The target is a polymorphic toxin type 24 domain-containing protein from Streptomyces.

Target sequence: MPWCGIDLSSATPHSGRFPNSAKPNEVLVRGKHDGSVTAYAVYDDQGLPIKRVDVDPDSKPHGGVPAPHVLETTRNVNPKTGQTFLTWKKMPRPARPDELPQ

Starting nanobody, numbered sequentially along the chain: QVQLVESGGGLVQAGASLRLSCAASGSTFSSNVERMGWYRQAPGKQRELVAAINVRSGSTNYADSVKGRFTISRDRAKNMVYLQMNSLKPEDTAVYYCNFIRPGEDRIILSWGQGTQVTVSS

Folding the sequences together gives this model.
């Protein structure tokens, strides 16, 4: 019996769009009325987003990649100004088994 | 482009107070800032969030290690954000950085100051 999958029991419920910042190391979870998880977002130790996992297999594919899939950020620096920014990768990847709810 | 400048750091004894200030400069500092915050970095450690204020809601968030001792606030008229640091401890020793987050097209834009040193001696 694998303990594969993420434990979302401590995650904070959230409705609507996931925000551009949250508490450090926070996980926000979105679900249906029946309690099933449809998506969650993971935030780093600076409260900035790392990834969004669209869990529901009925979710819309992104870039031809069906759910469950993961949208990730990258950290970038403008070479002329030194300004830091996070960009969401345009192409999602399939979710790994350890990224799906238990 | 927004430049952030921190001030108010220094060397103090344990138990003392300091007030850090962060001034935003630049003609285009707009109302689209989503979060203003203070981070700190001690030697050999990663930068950590100390306090943040959500611009729209006014909600504040604090690291557990500073709750009850530090207070973040802002002055909308002066484009200033502050960190009142009371009951300072040696473990509060760090470089303190101001940070603003705003949305851009398909991105999250971070503005950082250059930092101000806070040193708390026992």
């Amino acid at each position: 019996m694998p303990w594969c999958g993420i434990d979302l029991s401590s995650a904070t419920p959230h409705s609507g769009r996931f925000p551009n910042s949250a508490k450090p190391n926070e996980v926000l979870v979105r679900g249906k009325h029946d309690g099933s998880v449809t998506a969650y977002a993971v935030y780093d130790d600076q409260g900035l987003p790392i990834k969004r996992v669209d869990v529901d297999p009925d979710s819309k594919p992104h870039g031809g990649v069906p759910a469950p899939h993961v949208l990730e950020t990258t950290r970038n620096v403008n070479p002329k100004t030194g300004q830091t920014f996070l960009t969401w990768k345009k192409m999602p990847r399939p979710a790994r088994p350890d990224e799906l709810p238990q | 482009q927004v430049q952030l400048v921190e001030s108010g750091g220094g060397l103090v004894q344990a138990g003392a107070s300091l007030r850090l200030s962060c001034a935003a400069s630049g003609s285009t500092f707009s109302s689209n800032v989503e979060r203003m915050g203070w981070y700190r970095q001690a030697p050999g450690k990663q930068r950590e969030l100390v306090a943040a204020i959500n611009v729209r809601s006014g909600s504040t968030n604090y690291a557990d290690s500073v709750k009850g001792r530090f207070t973040i606030s802002r002055d909308r008229a002066k484009n200033m954000v502050y960190l009142q640091m009371n009951s300072l401890k040696p473990e509060d020793t760090a470089v303190y950085y101001c940070n603003f987050i705003r949305p851009g097209e398909d991105r999250i834009i971070l503005s950082w100051g250059q930092g101000t040193q806070v040193t708390v001696s026992s």

Every structure and outcome here is predicted by computation rather than measured.

What does R35N do to the starting design, our first template? The binder's R35, in CDR1, rests against target S21 and hydrogen-bonds to the backbone of target Q46.

Predicted affinity falls sharply. The variant has no reliable modelled placement, perhaps because asparagine is too short to span the same gap.

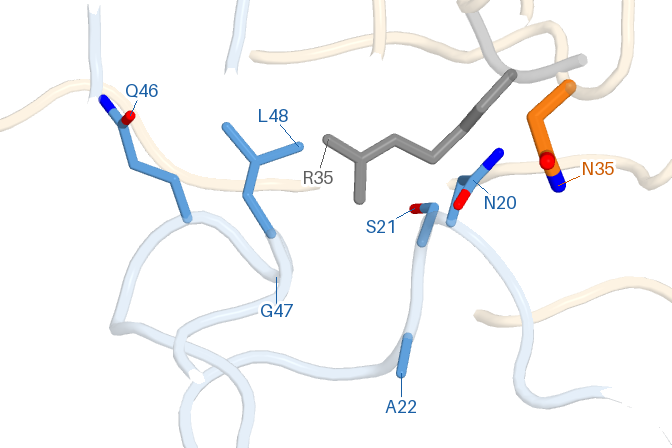
R35N is shown with the old side chain in gray, the new one in orange and target residues, including S21 and Q46, in blue. Dashes in these pictures mark polar contacts in a single prediction; only those that persist from model to model count as bonds in the text.

How does L110W fare? In CDR3, L110 lies against target L48, T84 and F85, and shares a backbone hydrogen bond with T84.

This variant is far inferior by the score. No convincing complex emerges, which suggests that the large indole ring does not fit where leucine sits.

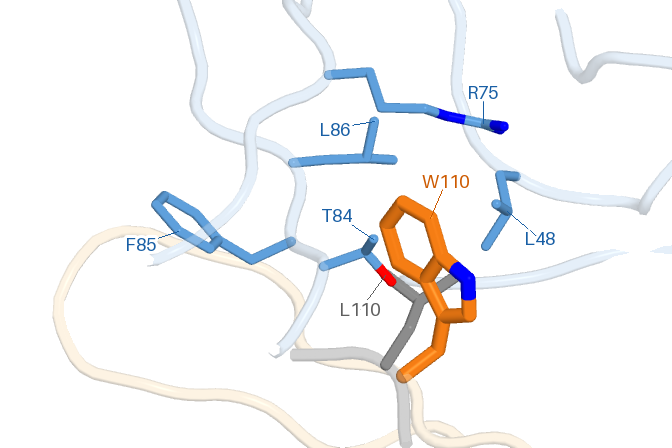
L110W is shown with target L48, R75, T84, F85 and L86.

What about N54W, in CDR2, where the asparagine makes no lasting contact with the target?

The predicted effect is strongly positive, and this variant becomes the template. W54 hydrogen-bonds to target S21 and leans on A22. Tryptophan probably bridges a gap to this loop, offering both a broad surface and a hydrogen-bond donor.

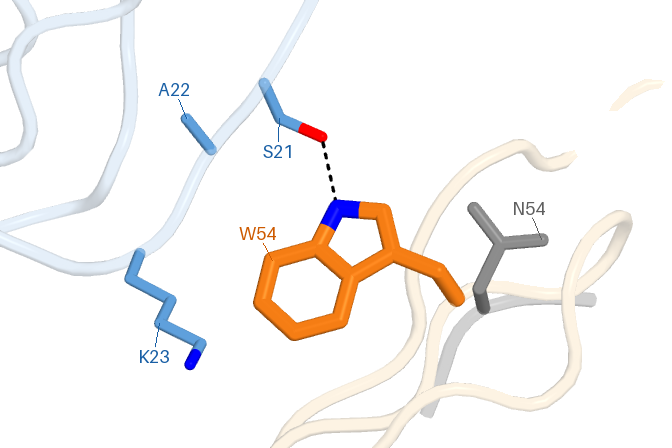
N54W appears beside target S21, A22 and K23.

What follows from combining W54N, P103L and R107Q? W54 engages target S21 and A22, while in CDR3, P103 grazes target N20 and R107 rests on F85.

Predicted affinity holds about level, and the template stays. Position 54 loses its contacts and binder L110 stops packing against target T84, but L103 settles against N20 and Q107 keeps F85. The two CDR3 swaps together seem to offset the missing tryptophan.

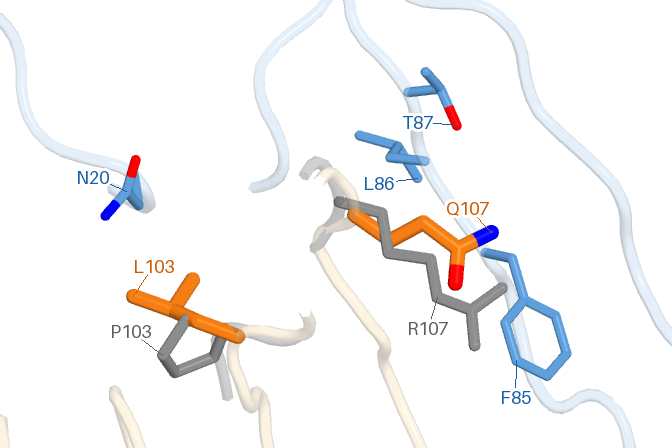
R107Q and P103L are drawn with target N20, F85, L86 and T87.

How do W54R, N61Q and S111N compare with the template? W54 meets target S21 and A22, its CDR2 neighbour N61 touches K23, and S111 in CDR3 hydrogen-bonds to Q83.

The predicted effect is strongly negative. R54 and Q61 only brush their partners, and N111 touches target Q83 without the hydrogen bond. Losing the tryptophan is a plausible cause, though the swaps are not separated here.

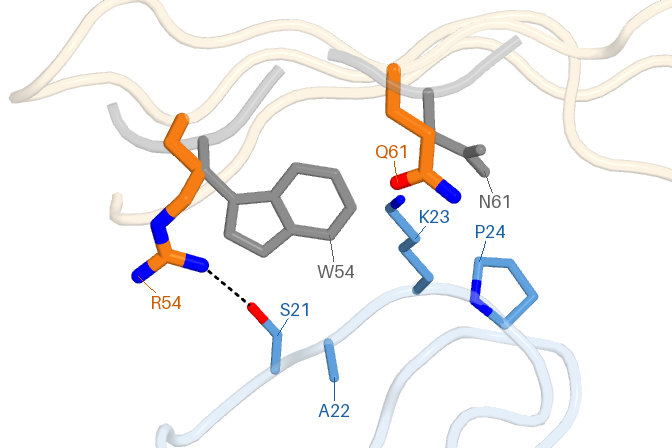
W54R and N61Q are shown along target residues S21 to P24.

What happens with D106H, I109T and L110Y, all in CDR3? D106 skims target L86 and T87, I109 contacts Q83 and F85, and L110 meets L48 and T84.

By the score, the variant is far inferior. Yet H106 gains a backbone hydrogen bond with target W88, and Y110 adds contacts with F85 and L86 and a hydrogen bond to R75. T109 loses F85, and binder E34 rearranges its hydrogen bonds. The contacts alone do not explain so large a drop.

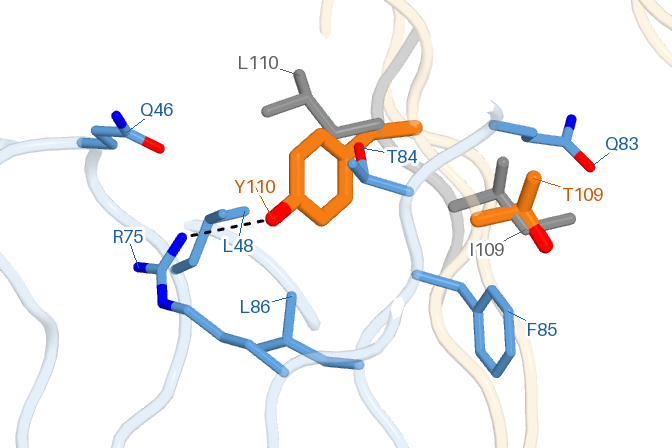
L110Y and I109T appear with target residues including L48, R75, Q83 and F85.

Does L110I change anything? The leucine sits against target L48 and T84 and pairs with the T84 backbone.

The predicted effect is about neutral, so the template keeps leucine. Isoleucine reproduces the same contacts, suggesting that this site accepts either branching pattern in a hydrocarbon side chain of this size.

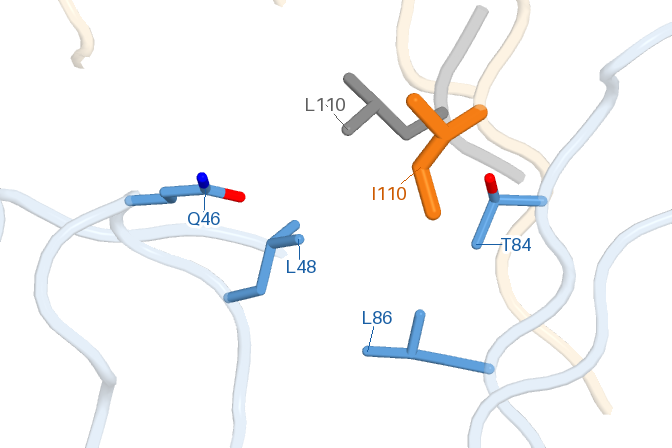
L110I is drawn with target Q46, L48, T84 and L86.

What comes of E34R, I101D and D106H? E34 in CDR1 touches and hydrogen-bonds to target N20, I101 in CDR3 lies against S21 and L48, and D106 lightly meets L86 and T87.

Predicted affinity falls steeply, and the binder cannot be placed with confidence. A carboxylate beside nonpolar target L48 could be costly, as could the charge reversal at binder position 34.

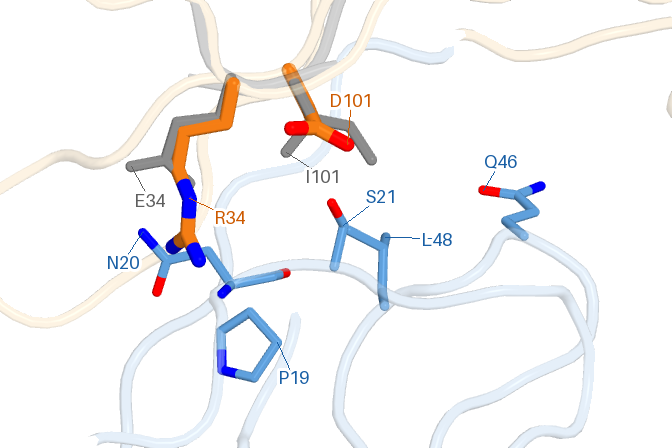
E34R and I101D are laid onto the template's pose near target N20, S21 and L48.

How does the interface respond to I101Y, P103Y and R107Y? I101 contacts target S21 and L48, P103 just reaches N20, and R107 lies on F85.

The result is far inferior by the score, with no dependable bound arrangement. The added rings may crowd the interface, but no single tyrosine can be blamed.

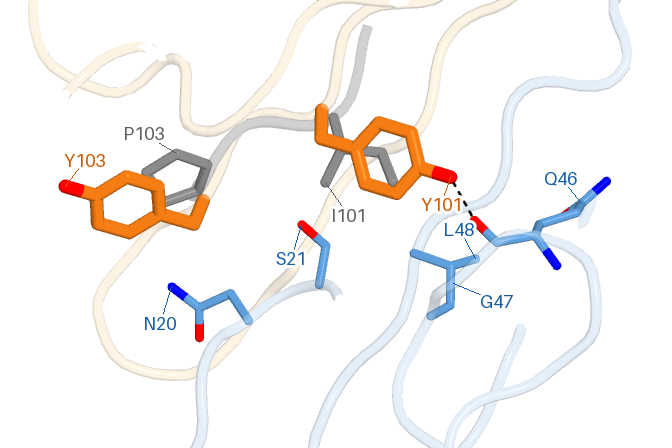
I101Y and P103Y appear with target N20, S21, Q46, G47 and L48.

And E34N, I101A and L110Y together? E34 hydrogen-bonds to target N20, I101 touches S21 and L48, and L110 touches L48 and T84.

The predicted effect is large and negative. There is no trustworthy pose to inspect, but shrinking one aliphatic partner of target L48 while enlarging the other may spoil the fit around it.

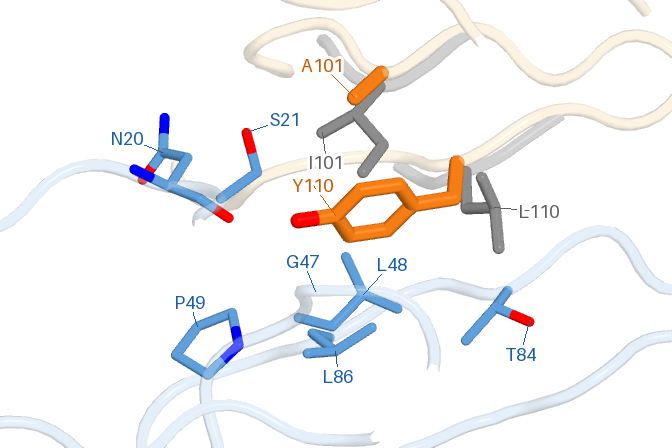
L110Y and I101A are overlaid on the template's pose near target S21, L48 and T84.

What does S111N do alone? The binder's serine hydrogen-bonds to target Q83.

Predicted affinity is essentially unchanged, and the swap is not kept. N111 only grazes Q83, while binder L49 gains contact with target Q46 and binder W112 a hydrogen bond to T84. The serine's bond seems replaceable, which points to the CDR2 swaps as the likelier trouble in the earlier variant containing S111N.

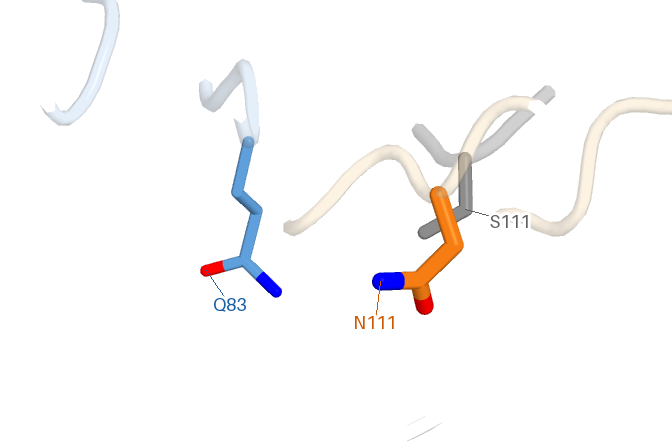
S111N is shown beside target Q83.

Where do R102F, P103L and R107Q lead? In CDR3, R102 has no persistent target partner, P103 skims target N20, and R107 contacts F85.

Predicted affinity rises, and all three swaps join W54 in the template. L103 rests against target N20, Q107 reaches both F85 and T87, and F102 makes no steady contact. Binder E34 shifts from target N20 to S21, and L110 loses its packing against T84. The gain plausibly comes from L103 and Q107, which earlier seemed to offset W54N, although F102 may help indirectly.

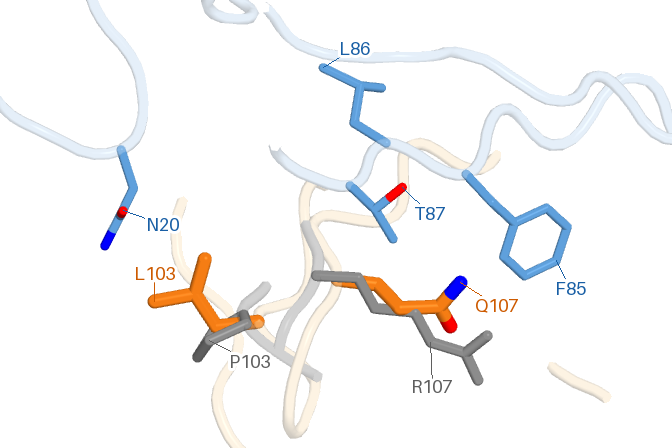
R107Q and P103L appear with target N20, F85, L86 and T87.

What is the effect of N61G, L103F and L110Y? N61 touches target K23, L103 touches N20, and L110 now lies against Q46 and L48 while pairing with the T84 backbone.

This variant is far inferior by the score. G61 gives up K23 and binder Q107 loses T87, although F103 keeps N20 and Y110 adds a hydrogen bond to target Q46. An aromatic ring at 110 is again a suspect, but glycine may also loosen CDR2.

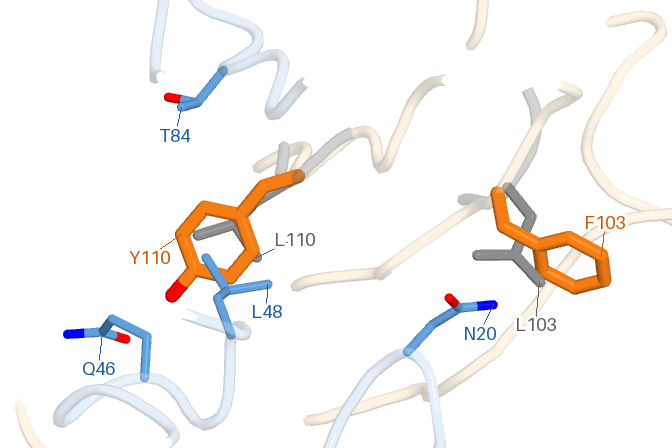
L110Y and L103F are drawn with target N20, Q46, L48 and T84.

How about L110K alone, replacing the leucine beside target Q46 and L48?

Predicted affinity falls a long way. Lysine keeps those contacts and the backbone bond, and even adds a hydrogen bond to Q46 and packing against target T84. The contacts do not account for the loss; a likely cost is stripping water from a charged group near L48.

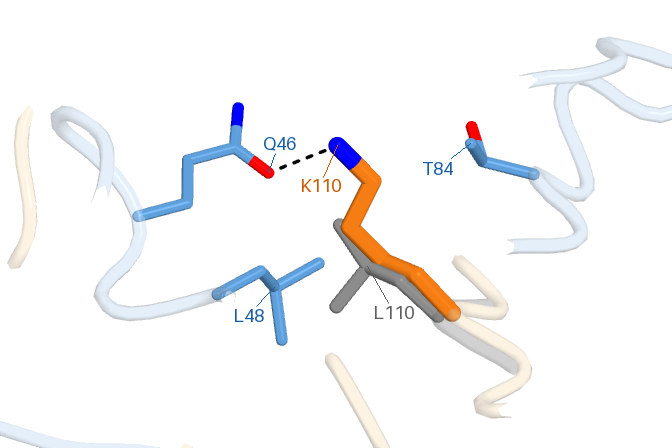
L110K is shown with target Q46, L48 and T84.

What do R35Q, W54N and Q107E bring? R35 hydrogen-bonds to the backbone of target Q46, W54 engages S21, A22 and K23, and Q107 rests on F85 and T87.

The predicted effect is negative. Q35 touches target S21 instead of bonding to Q46, and N54 and E107 make only glancing contacts. Any of these losses could contribute. A complex is still modelled, so the pose does not appear to require arginine at 35 in this background.

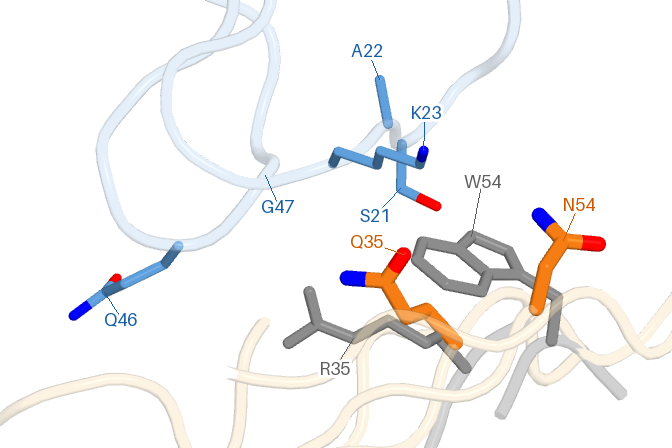
R35Q and W54N appear with target S21, A22, K23, Q46 and G47.

What if the swaps are W54N, L103P and Q107R? W54 covers target S21 to K23, L103 meets N20, and Q107 meets F85 and T87.

There is a large fall in predicted affinity. N54 disengages, P103 hardly reaches N20, R107 keeps only F85, and binder R35 loses its bond to target Q46. This is the starting sequence plus R102F, so F102 apparently cannot sustain the gains alone.

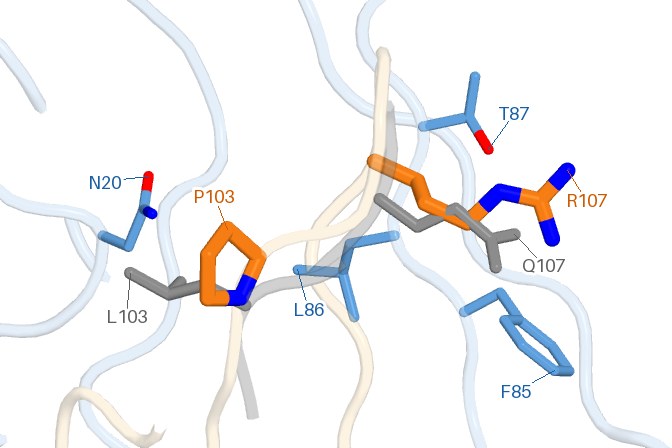
Q107R and L103P are drawn with target N20, F85, L86 and T87.

How does E34D compare? The binder's glutamate lies against target S21 and hydrogen-bonds to both its backbone and its side chain.

The two designs are about equal by the score, and E34 stays. D34 retains the bond to the S21 side chain, so a shorter acid seems sufficient.

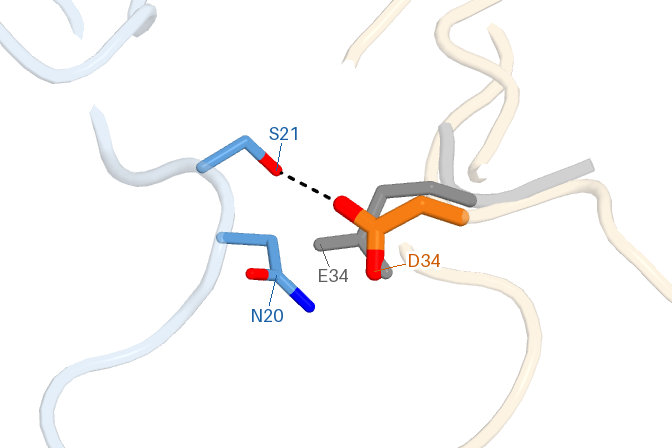
E34D is shown with target N20 and S21.

What does N99T do at the base of CDR3, where the asparagine has no regular target contact?

Predicted affinity hardly moves, and the template is unchanged. Threonine likewise stays clear of the target, which probably explains the indifference.

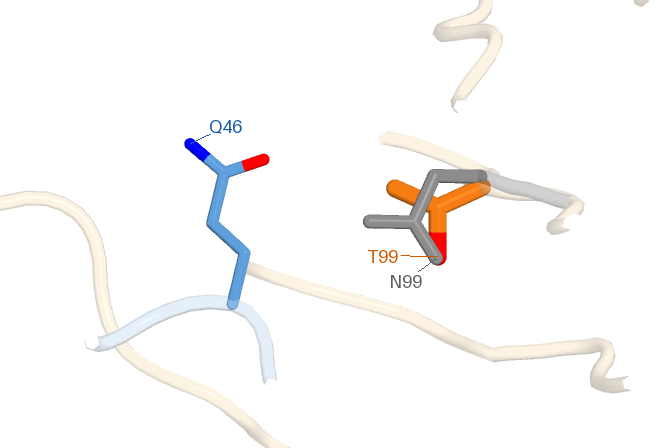
N99T is drawn with target Q46.

How do E34Q, L103R and I108L fare? E34 bonds to target S21 and L103 touches N20, while I108 in CDR3 sits against N20 and P49 and pairs with the L86 backbone.

The variant is inferior by the score. Q34 bonds to target N20 instead of S21, R103 only brushes N20, and binder Q107 loses T87. L108 preserves the isoleucine's contacts and adds packing against L86. The swaps at 34 and 103 therefore look more suspect, though neither is isolated.

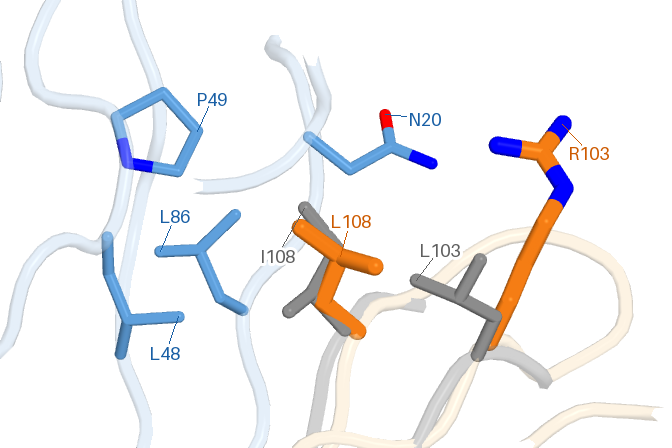
I108L and L103R appear with target N20, L48, P49 and L86.

The best design overall carries N54W, R102F, P103L and R107Q. It is far superior to the start by the score, and its interface is predicted with confidence.

Final sequence: QVQLVESGGGLVQAGASLRLSCAASGSTFSSNVERMGWYRQAPGKQRELVAAIWVRSGSTNYADSVKGRFTISRDRAKNMVYLQMNSLKPEDTAVYYCNFIFLGEDQIILSWGQGTQVTVSS

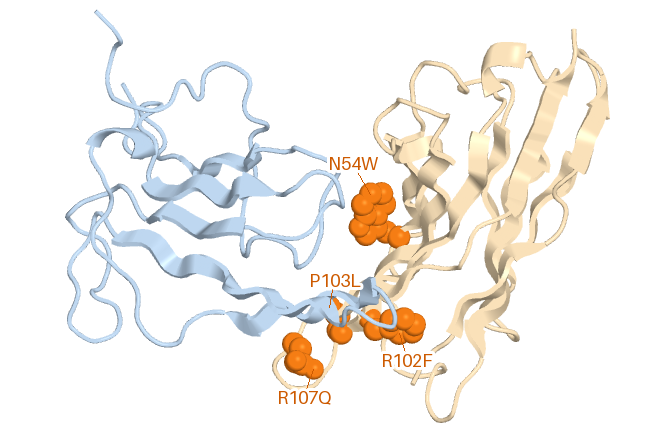
The whole final complex is shown with the target in pale blue, the binder in pale orange and the side chains that differ from the start as orange spheres.

The predictions favor a binder whose CDR3 runs along the target's strand, with backbone hydrogen bonds from binder I108 to target L86 and from L110 to T84. Beside target L48, they favor a medium aliphatic side chain at binder position 110, either leucine or isoleucine. Isoleucine at 101 also seems worth keeping, although it is only replaced alongside other swaps.

Against the target loop from N20 to K23, the clearest predicted gain is tryptophan at binder position 54. Either acid at 34 can hydrogen-bond to target S21, and arginine at 35 reaches the backbone of target Q46. Leucine at 103 and glutamine at 107 are favored as a pair, the first against target N20 and the second against F85 and T87. The role of binder F102 is unresolved, and positions 99 and 111 tolerate the small polar swaps tried.

The predictions argue against asparagine at 35, against tryptophan or lysine at 110, and less directly against tyrosine there. Extra modelled contacts at that position do not appear to make up for a side chain of unsuitable size or charge.